How does a binder grip a surface where small residues offer little to hold, and where greasy side chains lie among polar groups that give up their water only at a price? That was the problem posed by this site on the malonyl-CoA O-methyltransferase BioC, a patch of loops, strands and helices approached here with a nanobody.

The target sequence: MLLSHDLPPSPWVARWSHLLAPGATVLDVACGAGRHMQWFAQRGHAATGVDRAPEAIASASRFGHAMLADIEDGPWPFAGQLFGAVVVTNYLWRARLPDIVAAVAPGGVLLYETFAAGNESVGKPSRPDFLLQPGELLAACAGLRVVAYEDGFLADPERFVQRIAAVRPPEGLARSPLRYPL

The starting nanobody: QVQLVETGGGLVQAGGSLRLSCVASGGTSSIIFMGWFRQAPGKERDFVAGILSKDGTTYYQDSVKGRFTISRDNAKNTVYLQMNSLKPEDTAVYYCKAVRLVTTTGAPNSEVWGRGTLVTVSS

Numbering runs sequentially along each chain, without an antibody scheme. Every structure and every effect on binding described here came from computation, not experiment. Each step was made on the current lead, the best design so far, and judged against it.

## Step 1: F33Q

Compared with the starting nanobody, the binder carrying F33Q showed a predicted gain in affinity. In CDR1, glutamine packed on the target's A46 just as phenylalanine had. Elsewhere, the binder's E111 gained a hydrogen bond to the backbone of target T25. That may have helped, but the contacts at position 33 itself offered no explanation. F33Q was carried forward.

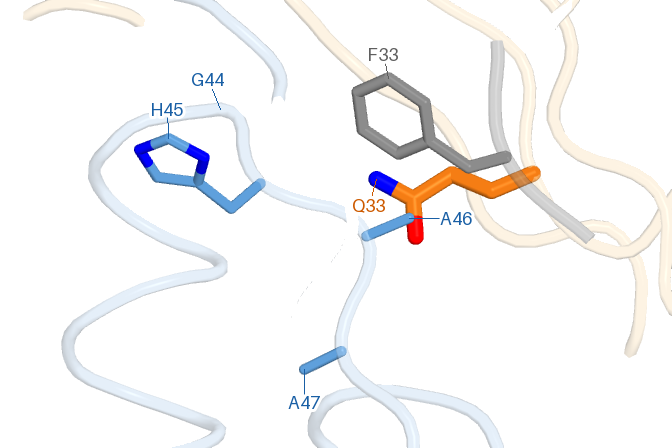
F33Q near target G44, H45 and A46, with the old side chain gray, the new one orange and target residues blue. The close-ups each come from a single predicted structure, whose polar contacts are dashed; the text follows the consensus of the predictions, so the two can differ.

## Step 2: Q33P+L101Q

With Q33P+L101Q, predicted affinity fell sharply relative to the current lead. Binder Q33 had rested on target A46, and L101, in CDR3, on target H65; the variant could not be placed reliably at all. Proline restricts the backbone and glutamine makes a greasy contact polar, so either could have been responsible.

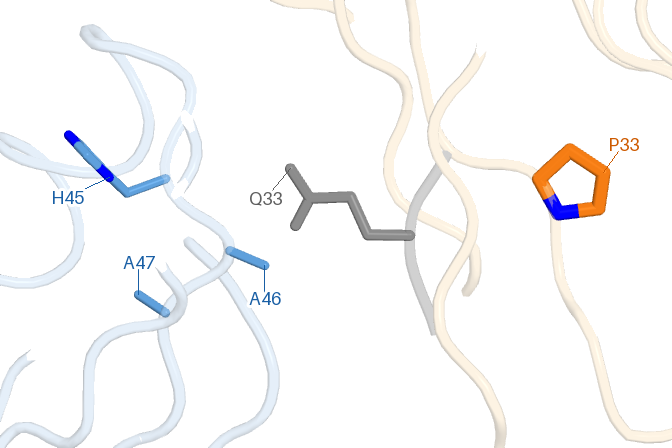
Q33P near target H45, A46 and A47, with the variant laid onto the earlier design's pose.

## Step 3: K54H+Y59M+T105E

K54H+Y59M+T105E seemed to diminish predicted affinity greatly. Again no trustworthy complex emerged. Binder K54 and T105 had only grazed the target, whereas Y59 in CDR2 had lain against the target's helical A41 and Q42. I suspected the loss of that ring, though three simultaneous mutations left the question open.

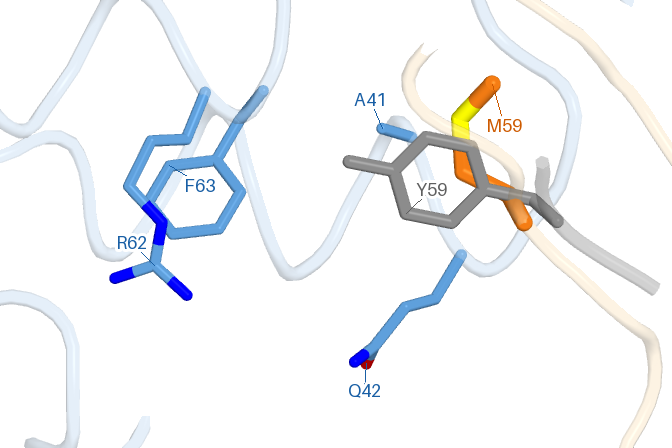
Y59M beside target A41, Q42, R62 and F63.

## Step 4: Y59F+G106P+A107L

I'd call Y59F+G106P+A107L a winner for predicted binding. Binder F59 kept the packing on A41 and Q42 without the hydroxyl. In CDR3, G106 and A107 had skimmed target G80; now P106 made no lasting contact, while L107 packed on target L82. Binder K54 also gained a hydrogen bond to the backbone of target S61. Added nonpolar contact or a stiffer loop might have helped, and all three mutations entered the current lead together.

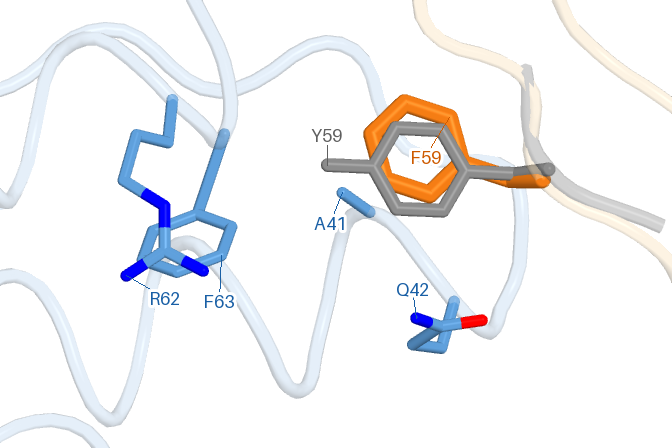
Y59F beside target A41, Q42, R62 and F63.

## Step 5: L101T+T104S+E111H

The binder was changed by L101T+T104S+E111H, and what followed was a severe predicted impairment. No dependable pose remained. Binder T104 had been marginal, but L101 had packed on target H65, and E111 had both packed on and hydrogen bonded to target T25. Disturbing those two contacts together was the likeliest cause.

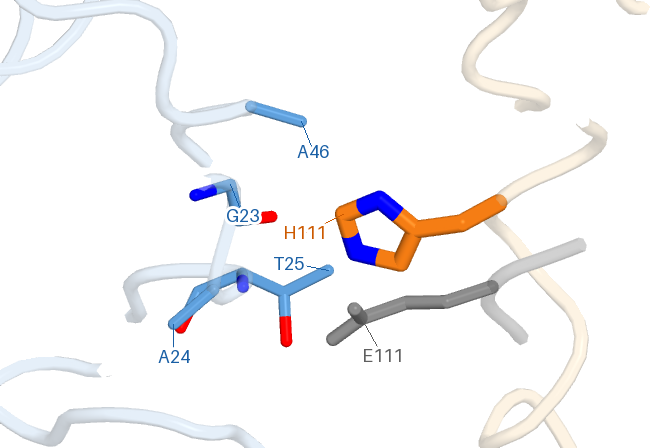
E111H near target G23, A24, T25 and A46.

## Step 6: Q33W+L101F

With Q33W+L101F, the binder was predicted to hold the target more firmly. W33 stayed on target A46. Where leucine had packed on H65 alone, F101 spread across the target's H65, M67, F78 and Q81, and binder I32 also settled on H65. A broad ring plausibly suited this cluster of aromatic and methionine side chains, although tryptophan's share could not be separated. Both mutations joined the current lead.

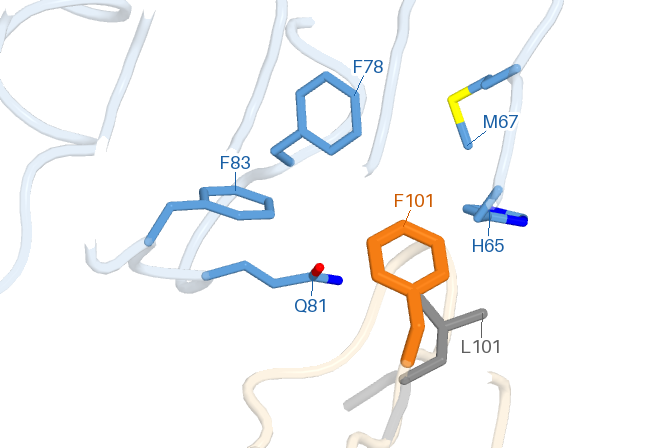
L101F among target H65, M67, F78, Q81 and F83.

## Step 7: I32N+W33Y+T103D

Against the current lead, the binder carrying I32N+W33Y+T103D showed a predicted loss of affinity. Y33 still covered target A46, and D103 turned a marginal position into a hydrogen bond with target H65. But N32 largely let go of H65, and binder F59 lost its packing on target F63. The new bond, along with some added framework contacts, apparently failed to repay the lost packing.

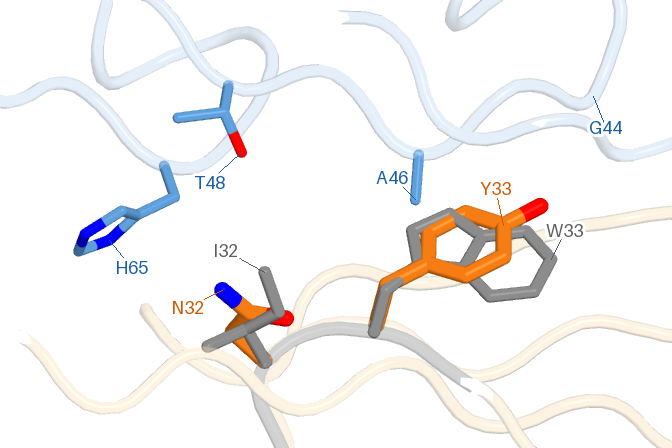
W33Y and I32N near target G44, A46, T48 and H65.

## Step 8: E111K

With E111K on the binder, computed affinity decreased. This single mutation in CDR3 gave us a clean comparison. Glutamate had packed on and hydrogen bonded to target T25, while lysine found no steady partner. A carboxylate can accept a hydrogen bond from threonine and a charged amine cannot, which probably explained the difference.

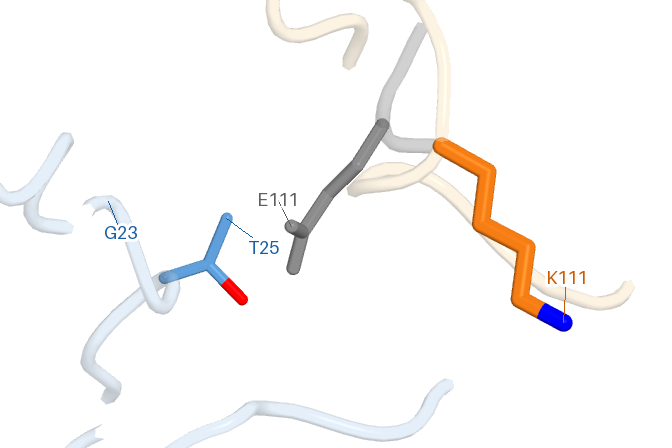
E111K near target G23 and T25.

## Step 9: T103L

T103L seemed to leave predicted affinity intact. Like threonine, leucine only brushed the target's M67, P77 and Q81, and new packing of framework R45 on target P22 brought no evident benefit. Extra grease presumably earned little where it could not be buried. The current lead kept T103.

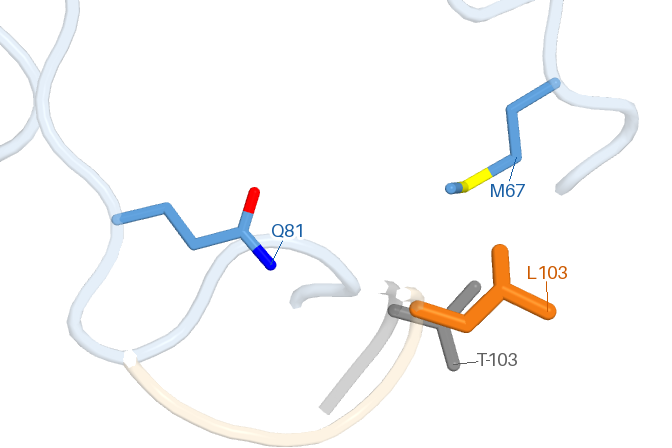
T103L near target M67 and Q81.

## Step 10: V99N+F101L

I'd call V99N+F101L a heavy loser for predicted binding. Returning to leucine shrank the contact at binder position 101 to target H65 alone. In CDR3, N99 still lay on target T25 and A46, but put a polar amide where valine had been. Binder I32 also lost H65, and E111 its hydrogen bond to T25. Both the smaller footprint and the cost of burying an amide may have mattered.

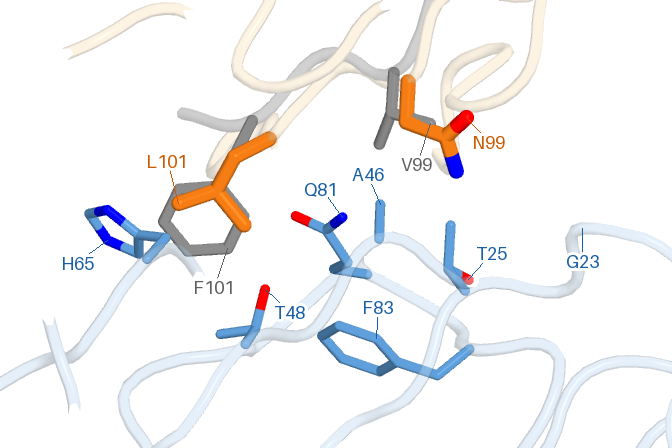
F101L and V99N near target T25, A46, H65 and Q81.

## Step 11: L52Q+K54S

Changing the binder's CDR2 by L52Q+K54S brought a large predicted impairment. Leucine had packed on target F63 and G64. Glutamine stayed on G64 and hydrogen bonded to the backbones of S61 and G64, but abandoned F63, while S54 lost lysine's faint touch on S61. Exposed backbone already bonds to water, so these new bonds were probably poor payment for uncovering an aromatic ring.

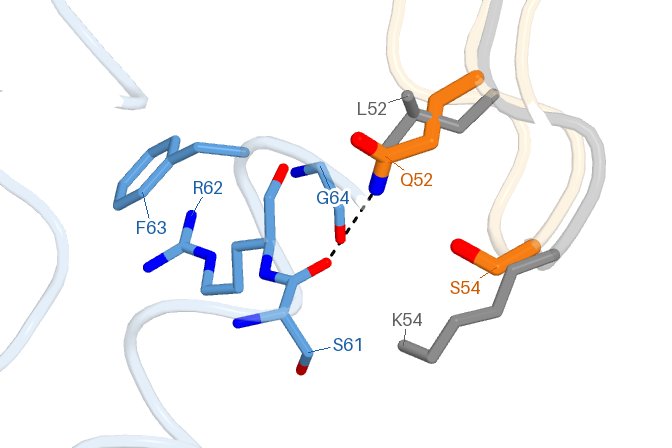
L52Q and K54S beside target S61, R62, F63 and G64.

## Step 12: W33I+F101K+T103V

With W33I+F101K+T103V, the binder was expected to hold the target far less firmly. It had no credible placement. Binder T103 had been peripheral, but W33 had covered target A46, and F101 the cluster around H65 and M67. A charged lysine in that cluster looked especially costly, though it was not tested alone.

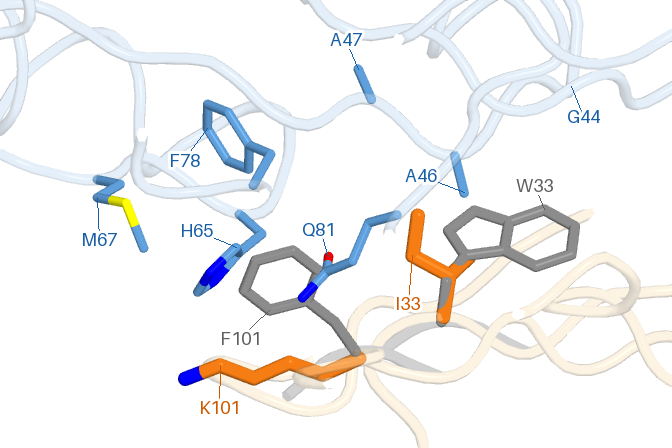
F101K and W33I near target A46, H65, M67 and F78, with the variant laid onto the earlier design's pose.

## Step 13: T104L

Compared with the current lead, the binder carrying T104L showed essentially no change in predicted affinity. Threonine had made no stable contact, and leucine reached target P77. Packing at the rim of the site evidently added little, and T104 stayed.

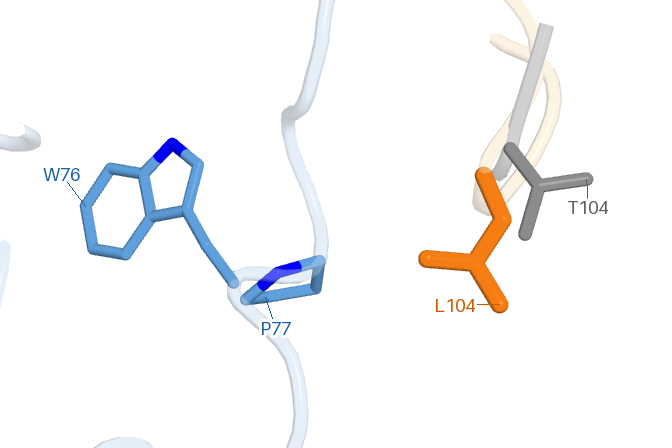
T104L near target W76 and P77.

## Step 14: V99I+T104F

With V99I+T104F, modelled affinity decreased. Binder I99 kept valine's contacts with target T25 and A46. At the previously idle position 104, phenylalanine packed on target P75, W76 and P77, and its backbone hydrogen bonded to that of P77. The contacts did not explain the loss; isoleucine may have crowded its site, or the ring may have pulled CDR3 out of position.

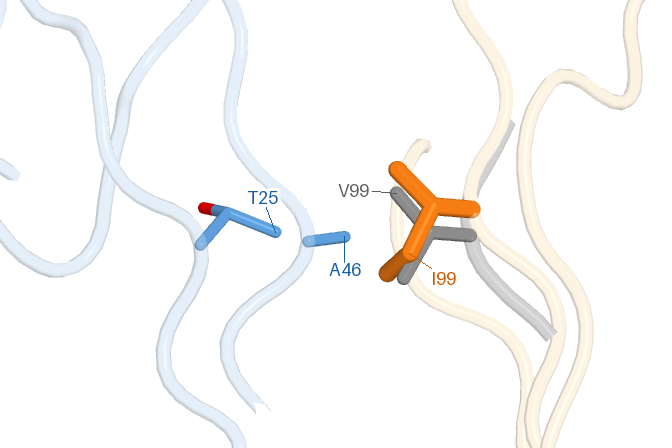
V99I against target T25 and A46.

## Step 15: T57D

T57D appeared to leave predicted affinity where it was. In CDR2, threonine had grazed target R62, and aspartate packed against it. Opposite charges looked inviting, but no salt bridge appeared, and water may have screened the attraction. The mutation was not kept.

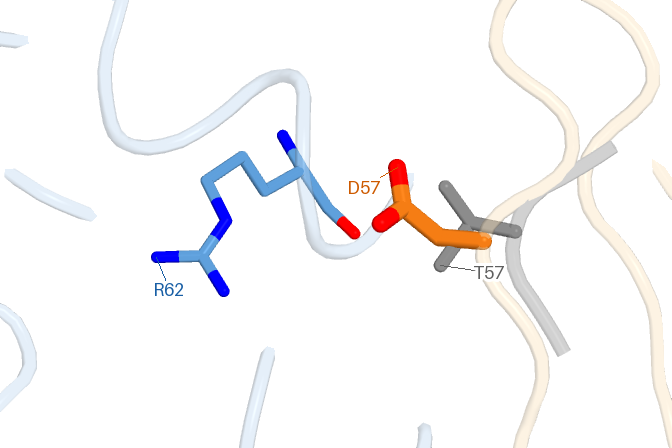
T57D beside target R62.

## Step 16: V102E

I'd call V102E neutral for predicted binding. The backbone of binder V102 had hydrogen bonded to target Q81, whereas glutamate made only fleeting contact there. That bond therefore seemed dispensable, and the current lead remained unchanged.

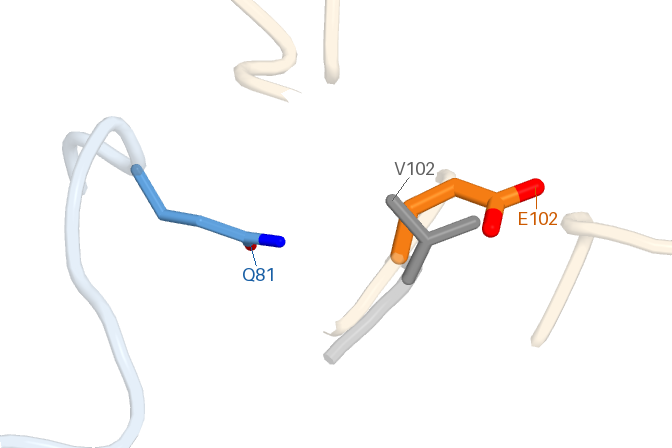
V102E beside target Q81.

## Step 17: L52E+T105V

The binder was changed by L52E+T105V, and predicted binding suffered badly. Position 105 stayed marginal, but E52 merely skimmed target S61, R62 and G64, giving up leucine's packing on F63 and G64. Gains elsewhere, binder T57 bonding to the R62 backbone and L107 packing on target L82, did not rescue it. As in step 11, a polar replacement had left F63, which pointed to a need for nonpolar contact there.

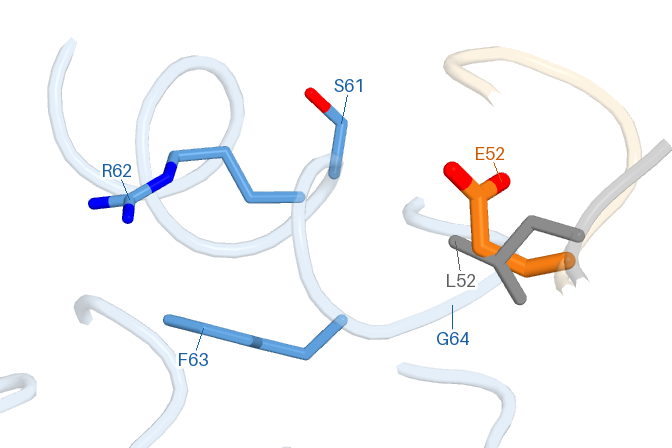
L52E beside target S61, R62, F63 and G64.

## Step 18: W33M+F59Y+T103S

With W33M+F59Y+T103S, the binder held the target less firmly in the model. M33 remained on target A46, and S103 remained peripheral. Y59 kept target A41 and Q42 but lost F63, and binder L52 lost target G64. The restored hydroxyl may have unsettled this corner, though replacing tryptophan could also have cost something.

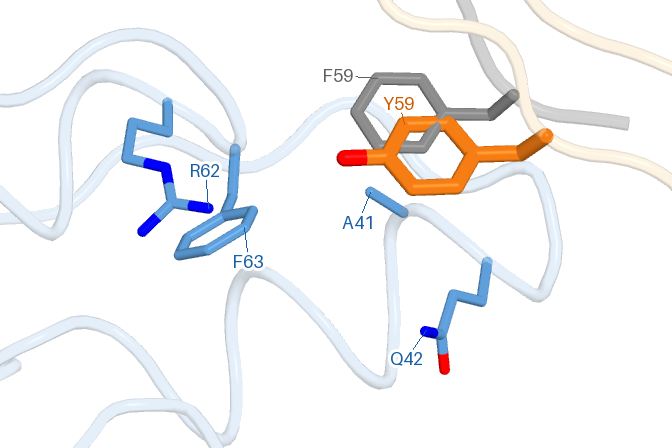
F59Y beside target A41, Q42, R62 and F63.

## What the predictions favored

The best design was the one from step 6, carrying F33W+Y59F+L101F+G106P+A107L relative to the start. Its predicted binding was far better than the starting nanobody's, with a confidently modelled interface.

Its sequence: QVQLVETGGGLVQAGGSLRLSCVASGGTSSIIWMGWFRQAPGKERDFVAGILSKDGTTFYQDSVKGRFTISRDNAKNTVYLQMNSLKPEDTAVYYCKAVRFVTTTPLPNSEVWGRGTLVTVSS

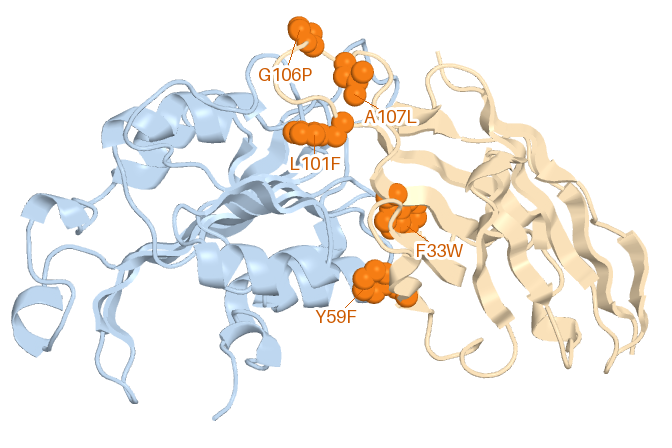
The whole final complex, with the target pale blue, the binder pale orange and side chains that differ from the start as orange spheres.

The predictions favored nonpolar cover over two patches of this target. Around H65, M67, F78 and Q81, they favored phenylalanine at binder position 101, with I32 assisting on H65. Around F63, they favored leucine at 52 and phenylalanine at 59, the latter also reaching A41 and Q42. Target A46 was covered by binder W33 and V99, though it accepted several side chains at 33. Most of these preferences were inferred from combined mutations.

The clearest polar preference was glutamate at binder position 111, hydrogen bonded to target T25. Binder K97 bonded to the backbone of target G23, while framework F37 packed on G23 and F47 on R43 and G44, but none of those three was varied.

Single mutations at binder positions 57, 102, 103 and 104 changed little. What the predictions argued against was polar or charged replacement at 52, 99 and 101, lysine at 111, and trading established nonpolar packing for new hydrogen bonds.